# Fitting a helical minibinder to a sigma factor surface

A protein surface that mixes hydrocarbon with charge poses a problem for any binder. Covering nonpolar side chains releases water and is usually favorable, but covering a charged group is costly unless a new partner replaces the water it loses. Each binder side chain therefore has to suit its own patch in both shape and polarity.

The target here, an RNA polymerase sigma factor 70 region 4 type 2 domain-containing protein from Actinomycetota, presents such a surface to a helical minibinder of 68 residues. All structures and binding outcomes below are computed, and none comes from an experiment.

Target sequence: MEVGRRSPEREVFEAFVADVKPRLLQALVATYGPTDGREACVDALSWAWEHWERLNAVEHPVAYLYRVGQSATRRFVPRPLPVRLAEIISIEFPEIEPQLMPALSRLSEQQRTVVVLVHGYDWRQAEVARLLDVSASTVRDYLERGIERLRRDMEVRDVHGRP

Starting binder: SMTELEYIQSLFRQGKTAEQIKAAVRRSRIAAERSGDEALAQLFFNMGIRTAIVADANERLANRNGLR

Predicted complex (target, then binder):
């Protein structure tokens, strides 16, 4: 349907998108990585436009649209560091070690999502609990186990090197 | 040159708290995102997660040495 020709409805939708997209994008990127996460976000917002009237009654639109954007076919794909950044920042900033993103890919989806949102994007644990529809104690468990796994994984790989 | 891990550890040795480091990293990541510098934003995103890992390791070491 070629909807969106009425200025007030388009303006309301655009304001809604500006409000929810930053957090929705972070949530989907945390789960699927930057490429698939961005695609999932576009899909969720496209769905939101087509079903706009449903969203007026939704209490937590970011969590709702996060579920719309999820897909069984998506998987986490880590992004490699651009070589150019390493050259540019080696004088003032530390070199990025390549092991963090692969280590994140080895976490469970829930552990990875929680670690990335809380420590990468600075979400409050209560917001993550609402996103995932789990208790606050479950979020803490995912966070603790995820950090422990990352610590172990990086300590072992740093000592033994790589094949 | 210094790795992310070594840099974060040096900040802890200077007496900075995990909270202080994460706050500075957050500000730098947001600034990089606003400037469209995706690679720099990725660096600071990684440093946020690294800070949490190092803070956990330091806490476990302190507990093992009986500081609690």
């Amino acid at each position: 349907m070629e909807v969106g020709r009425r200025s007030p409805e388009r303006e309301v939708f655009e304001a809604f998108v500006a409000d929810v997209k930053p957090r929705l994008l972070q949530a989907l990127v945390a789960t699927y990585g930057p490429t698939d996460g961005r695609e999932a976000c576009v899909d969720a917002l496209s769905w939101a436009w087509e079903h706009w009237e449903r969203l007026n009654a939704v209490e937590h639109p970011v969590a709702y649209l996060y579920r719309v954007g999820q897909s069984a076919t998506r998987r986490f794909v880590p992004r490699p560091l651009p070589v150019r950044l390493a050259e540019i920042i080696s004088i003032e900033f530390p070199e990025i070690e390549p092991q963090l993103m692969p280590a994140l890919s080895r976490l469970s989806e829930q552990q990875r999502t929680v670690v990335v949102l809380v420590h990468g994007y600075d979400w409050r644990q209560a917001e993550v609990a609402r996103l995932l529809d789990v208790s606050a104690s479950t979020v803490r468990d995912y966070l603790e186990r995820g950090i422990e796994r990352l610590r172990r994984d990086m300590e072992v790989r740093d000592v033994h090197g790589r094949p | 040159s210094m790795t992310e891990l070594e840099y974060i550890q040096s900040l802890f040795r200077q007496g900075k708290t995990a909270e202080q480091i994460k706050a500075a990293v957050r500000r730098s990541r947001i600034a990089a995102e606003r400037s469209g510098d995706e690679a720099l934003a990725q660096l600071f995103f990684n440093m946020g997660i690294r800070t949490a890992i190092v803070a956990d390791a330091n806490e476990r070491l302190a507990n093992r040495n009986g500081l609690r």

In the starting model, binder helix 3 runs past the target's Leu100, His119 and Arg151. Helix 2 meets the target around Tyr121 and Asp122, and helix 1 lies beside the target loop containing Glu95. Each candidate mutates one binder residue and is compared with the running best, initially the starting design.

## Candidate 1: Ile49Lys

Ile49Lys makes predicted binding much weaker. The original isoleucine, on helix 3, rests against the target's Leu100, His119 and Gly120. The lysine variant cannot be placed reliably, so its contacts are unknown. A likely explanation is that this sheltered spot strips water from the charged amine without compensating for it.

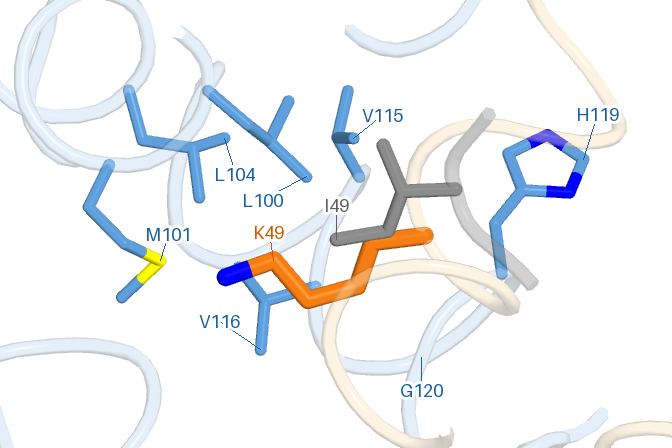
Ile49Lys overlaid on the earlier pose, with the old side chain gray, the new one orange and target residues, including Leu100, His119 and Gly120, blue. Throughout, dashed lines are the polar contacts of just the one model drawn; some don't hold up in repeat predictions, and the text doesn't count them.

## Candidate 2: Arg29His

With Arg29His, on helix 2, predicted affinity falls. Arginine hydrogen-bonds to the backbone of the target's Gly120, lies against Tyr121 and forms a salt bridge with Asp122. Histidine only grazes Gly120, probably because it is shorter and mostly uncharged. A new contact between binder Arg50 and target Leu100 does not make up the difference.

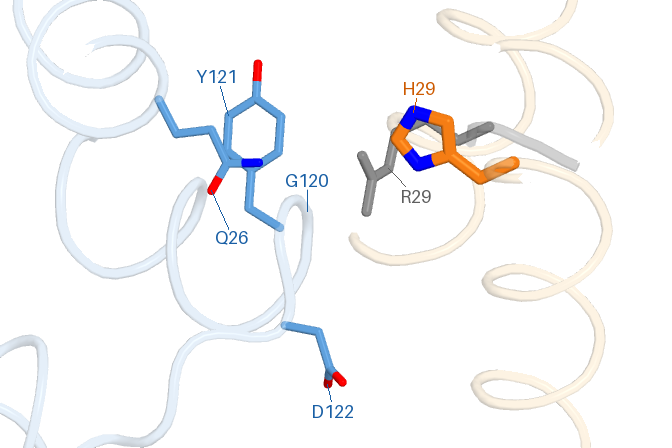
Arg29His beside the target's Gly120, Tyr121 and Asp122.

## Candidate 3: Tyr7Ile

Tyr7Ile leaves computed binding about the same. Neither side chain at this helix 1 position keeps a persistent contact with the target, which may be why exchanging an aromatic ring for a branched hydrocarbon matters so little. Tyrosine stays.

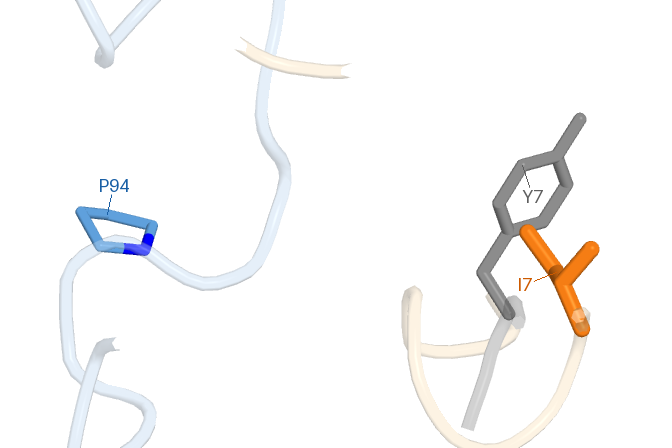
Tyr7Ile with the target's Pro94.

## Candidate 4: Ile49Gln

Ile49Gln brings a large predicted loss. Isoleucine's fit against the target's Leu100, His119 and Gly120 gives way to an uncertain binding arrangement. Glutamine is neutral, so charge alone cannot explain the sensitivity of this position. Its polar amide seems a poor substitute for branched hydrocarbon.

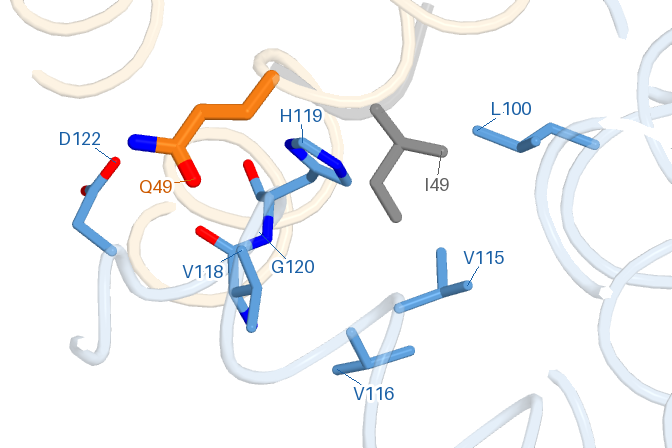
Ile49Gln overlaid on the earlier pose, near the target's Leu100, Val116, His119 and Gly120.

## Candidate 5: Thr3Ser

Predicted affinity holds roughly steady with Thr3Ser. In the binder's opening loop, threonine brushes the target's Glu95 and Glu97, whereas serine settles against Glu97. Elsewhere, binder Gln9 gains a hydrogen bond to the backbone of target Arg157, while binder Arg50 gains contact with Leu100 and loses its salt bridge to Glu97. These shifts may cancel, and the mutation is not kept.

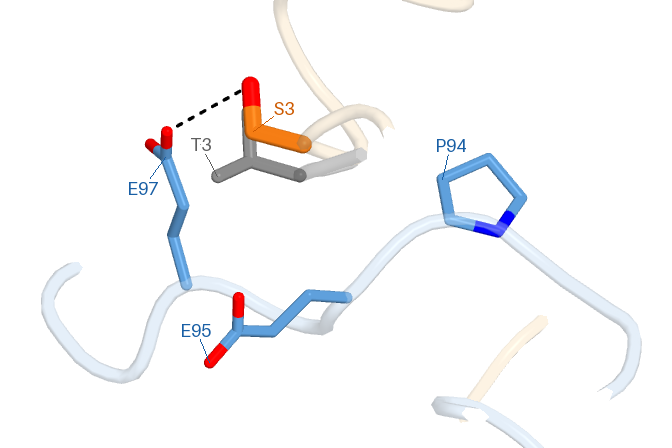
Thr3Ser beside the target's Pro94, Glu95 and Glu97.

## Candidate 6: Glu33Leu

Computed binding goes down with Glu33Leu. This helix 2 glutamate only skims the target's Tyr121, and leucine finds no lasting partner. So small a change in contacts does not explain the loss.

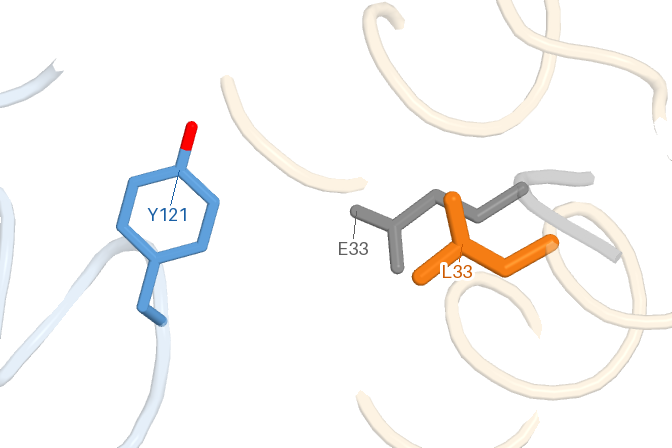
Glu33Leu with the target's Tyr121.

## Candidate 7: Arg29Pro

Arg29Pro sharply weakens predicted binding. No dependable complex emerges, but proline could not reproduce arginine's hydrogen bond to the target's Gly120 or its salt bridge with Asp122. It also lacks the backbone hydrogen that a helix needs, so distortion of helix 2 may explain why it costs more than histidine.

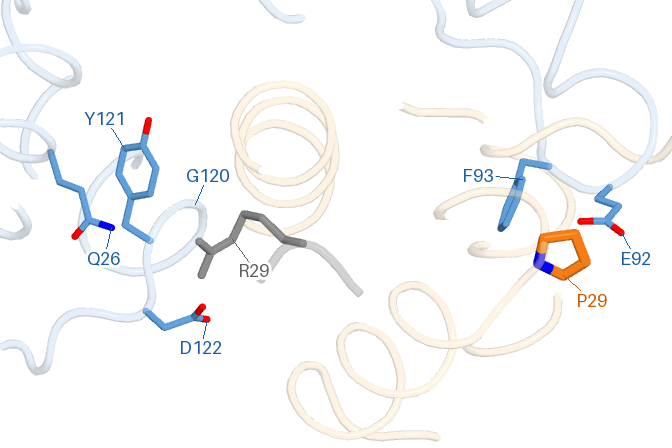
Arg29Pro overlaid on the earlier pose, with the target's Gly120, Tyr121 and Asp122.

## Candidate 8: Ile49His

Predicted affinity falls steeply with Ile49His. The binder's placement becomes uncertain, plausibly because a flat, polar ring fits poorly where isoleucine meets the target's Leu100, His119 and Gly120. The starting design remains the running best.

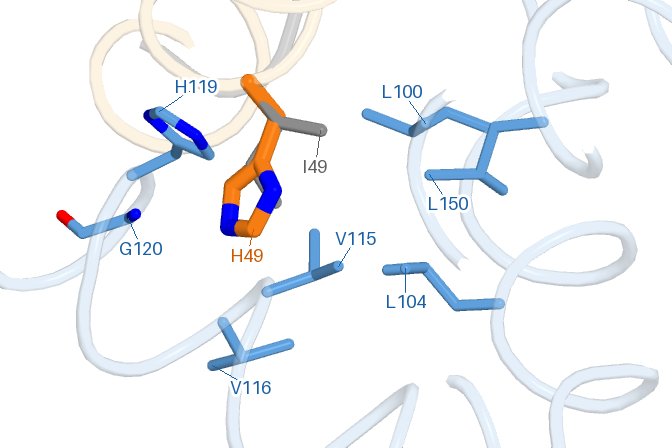
Ile49His overlaid on the earlier pose, near the target's Leu100, Val116, His119 and Gly120.

## Candidate 9: Arg50Leu

Arg50Leu gives a large predicted gain and becomes the running best. On helix 3, arginine lies against the target's Glu97 and Met154 and forms a salt bridge with Glu97. Leucine gives up that bridge and the methionine contact, but stays against Glu97 and engages Leu100. Binder Glu4, Leu5 and Leu40 also gain packing against the target's Glu95, Glu97 and Phe93, respectively.

A reasonable inference is that nonpolar contact with Leu100, together with closer seating along the neighboring target loop, outweighs the lost charge pair. Salt bridges often contribute less than they appear to, because both partners must shed water to form them.

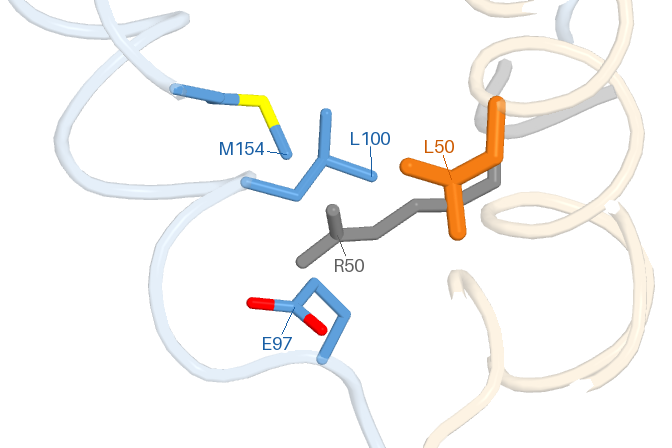
Arg50Leu among the target's Glu97, Leu100 and Met154.

## Candidate 10: Phe45Asp

Added to the Leu50 design, Phe45Asp sends computed binding far down. Phenylalanine, on helix 3, covers the target's Met101, Val116, Gly120 and Tyr121, while the aspartate variant has no trustworthy docked position. This largely nonpolar patch probably cannot compensate a carboxylate for its lost water.

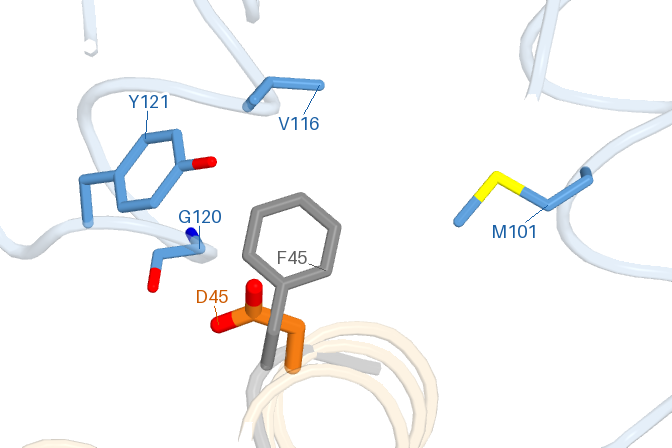
Phe45Asp overlaid on the earlier pose, with the target's Met101, Val116, Gly120 and Tyr121.

## Candidate 11: Phe45Val

Phe45Val makes predicted binding stronger and joins Arg50Leu in the running best. Valine keeps contact with the target's Gly120 and Tyr121 but no longer reaches Met101 or Val116. Binder Glu38 gains a salt bridge with target Arg38, and binder Asn58 meets Val159. Meanwhile, binder Glu4, Ala39 and Ile49 lose packing against Glu95, Leu85 and Leu100, respectively.

Valine preserves the nonpolar character that aspartate removes, and its smaller size may let the helix settle differently. With contacts both gained and lost, no single one clearly accounts for the improvement.

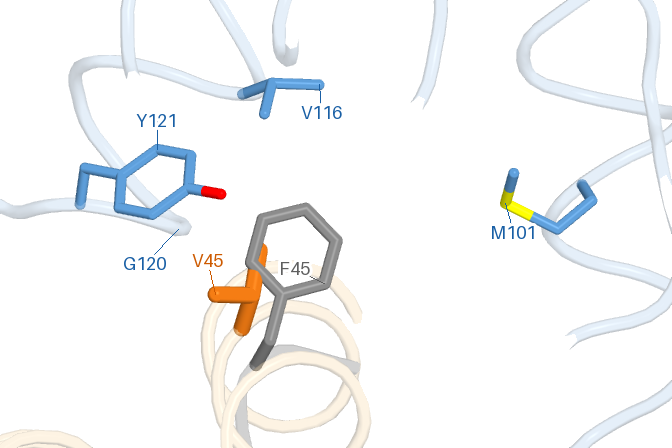
Phe45Val with the target's Met101, Val116, Gly120 and Tyr121.

## Candidate 12: Ile49His

Ile49His, now alongside Val45 and Leu50, again causes a large predicted loss. In this running best, isoleucine sits against the target's Val116 and His119, and with histidine the complex is poorly defined. The smaller neighbors apparently make a polar ring no more acceptable.

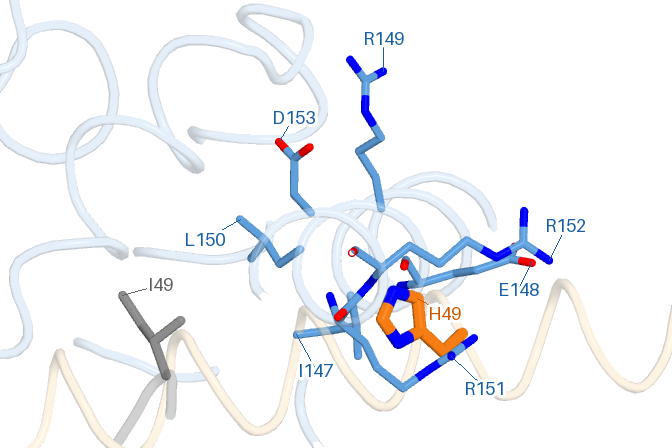
Ile49His overlaid on the earlier pose, with target residues Ile147 through Asp153.

## Candidate 13: Asn58Glu

Asn58Glu has little effect on predicted affinity. Both helix 3 residues touch the target's Val159 and hydrogen-bond to its backbone. Glutamate also brings negative charge near target Asp158, and binder Leu61 loses contact with His160, without evident net cost. Asparagine stays.

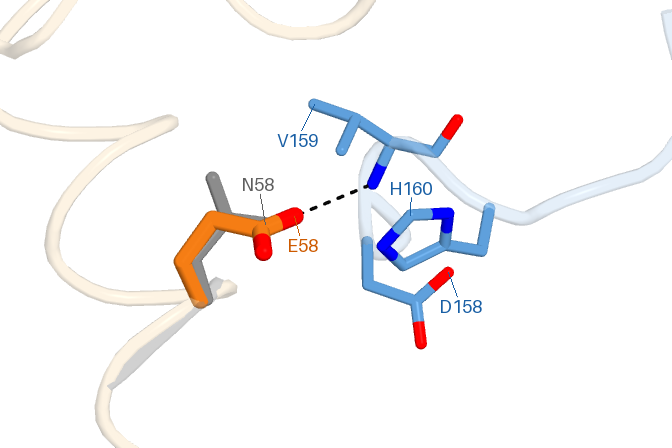
Asn58Glu beside the target's Asp158, Val159 and His160.

## Candidate 14: Phe44Tyr

Computed binding is essentially unchanged by Phe44Tyr, which is not adopted. Either ring on helix 3 leans on the target's Phe93, and the added hydroxyl finds no new partner.

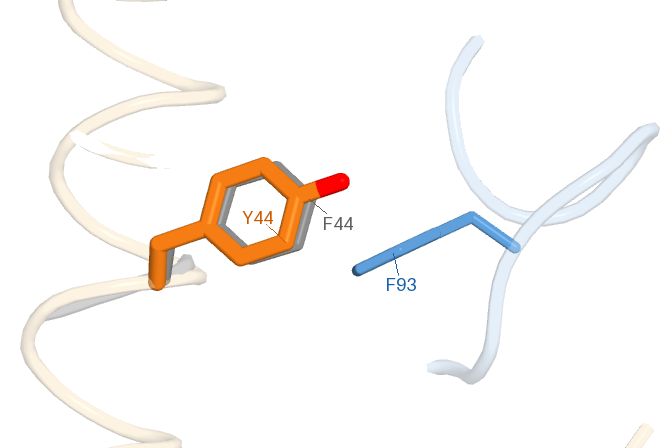
Phe44Tyr beside the target's Phe93.

## Candidate 15: Asn46Ser

Asn46Ser yields no clear predicted gain or loss. Asparagine on helix 3 rests on the target's Leu100, which the shorter serine scarcely reaches. Binder Gln42 gains a hydrogen bond to target Tyr121, while binder Asn58 loses its packing against Val159. The exchange appears even, and the running best stands.

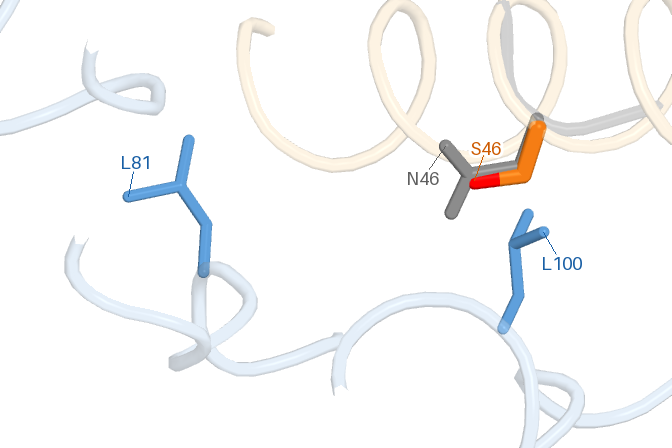
Asn46Ser with the target's Leu81 and Leu100.

## Candidate 16: Leu43Phe

With Leu43Phe, predicted binding stays about level. Leucine on helix 3 lightly touches the target's Phe93 and Pro94, whereas phenylalanine presses against both and reaches Val83 and Ile96. The contacts do not explain why this broader coverage brings no benefit, and the mutation is set aside.

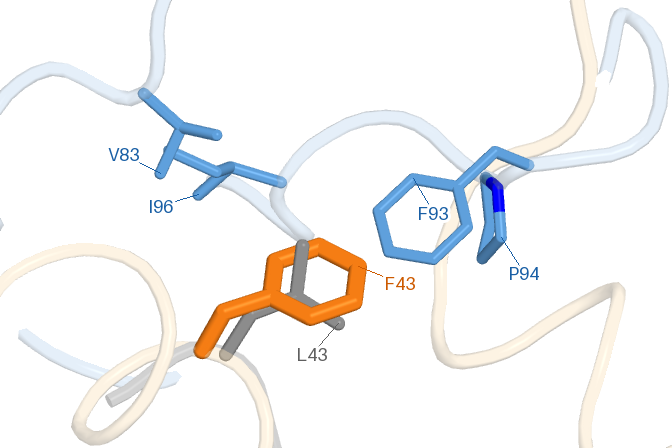
Leu43Phe among the target's Val83, Phe93, Pro94 and Ile96.

## Candidate 17: Ala57Gln

Predicted affinity hardly moves with Ala57Gln. Alanine on helix 3 contacts the target's Arg151 and Asp158, while glutamine keeps Arg151 and hydrogen-bonds to Glu155. Binder Ala39 and Leu43 pick up the target's Leu85 and Ile89, but binder Asn58 and Leu61 lose packing against Val159 and His160. The new hydrogen bond may simply replace one to water. Alanine is retained.

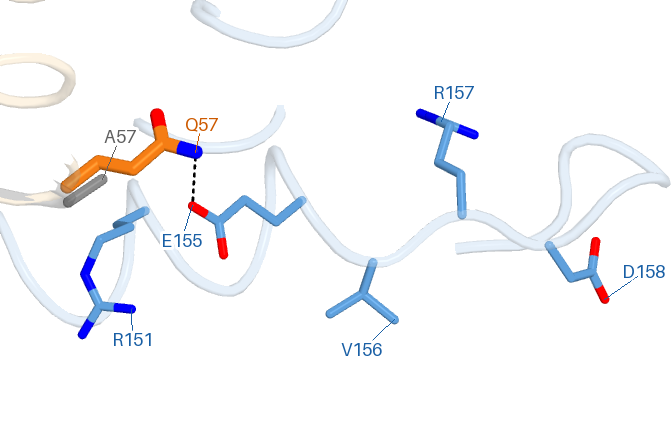
Ala57Gln beside the target's Arg151, Glu155 and Asp158.

## Candidate 18: Leu43Ala

Leu43Ala leaves computed binding much as it is and is not carried forward. Alanine sits against the target's Phe93, replacing leucine's glancing contacts with Phe93 and Pro94, and binder Glu4 regains packing against Glu95. Taken with the phenylalanine result, this suggests that size matters little here.

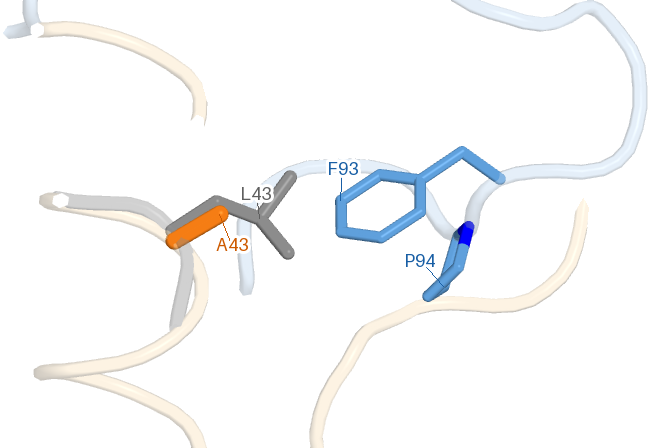
Leu43Ala beside the target's Phe93 and Pro94.

## The resulting design

The best design overall carries Arg50Leu and Phe45Val. Its predicted binding is much stronger than that of the start, and its interface is modelled with confidence.

Final binder: SMTELEYIQSLFRQGKTAEQIKAAVRRSRIAAERSGDEALAQLFVNMGILTAIVADANERLANRNGLR

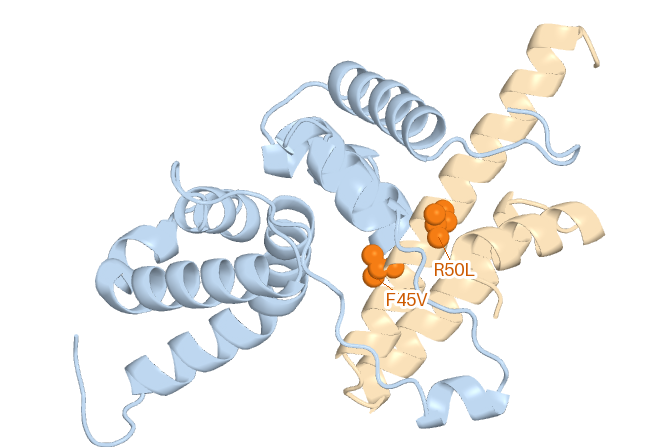
The whole final complex, with the target pale blue, the binder pale orange and the mutated side chains Val45 and Leu50 as orange spheres.

## What this target wants from a binder

The predictions favor a compact nonpolar face on binder helix 3: valine at 45 against the target's Gly120 and Tyr121, isoleucine at 49 against Val116 and His119, and leucine at 50 against Glu97 and Leu100. On helix 2 they favor arginine at 29, which has the reach and charge to engage the target's Gly120 backbone and Asp122. They also prefer glutamate to leucine at 33, for reasons the contacts leave unclear.

Binder positions 3, 7, 43, 44, 46, 57 and 58 tolerate the substitutions tried, but added contacts there bring no clear predicted gain. The choices to avoid are those with the largest predicted losses: a polar or charged side chain at 49, aspartate at 45 and proline at 29.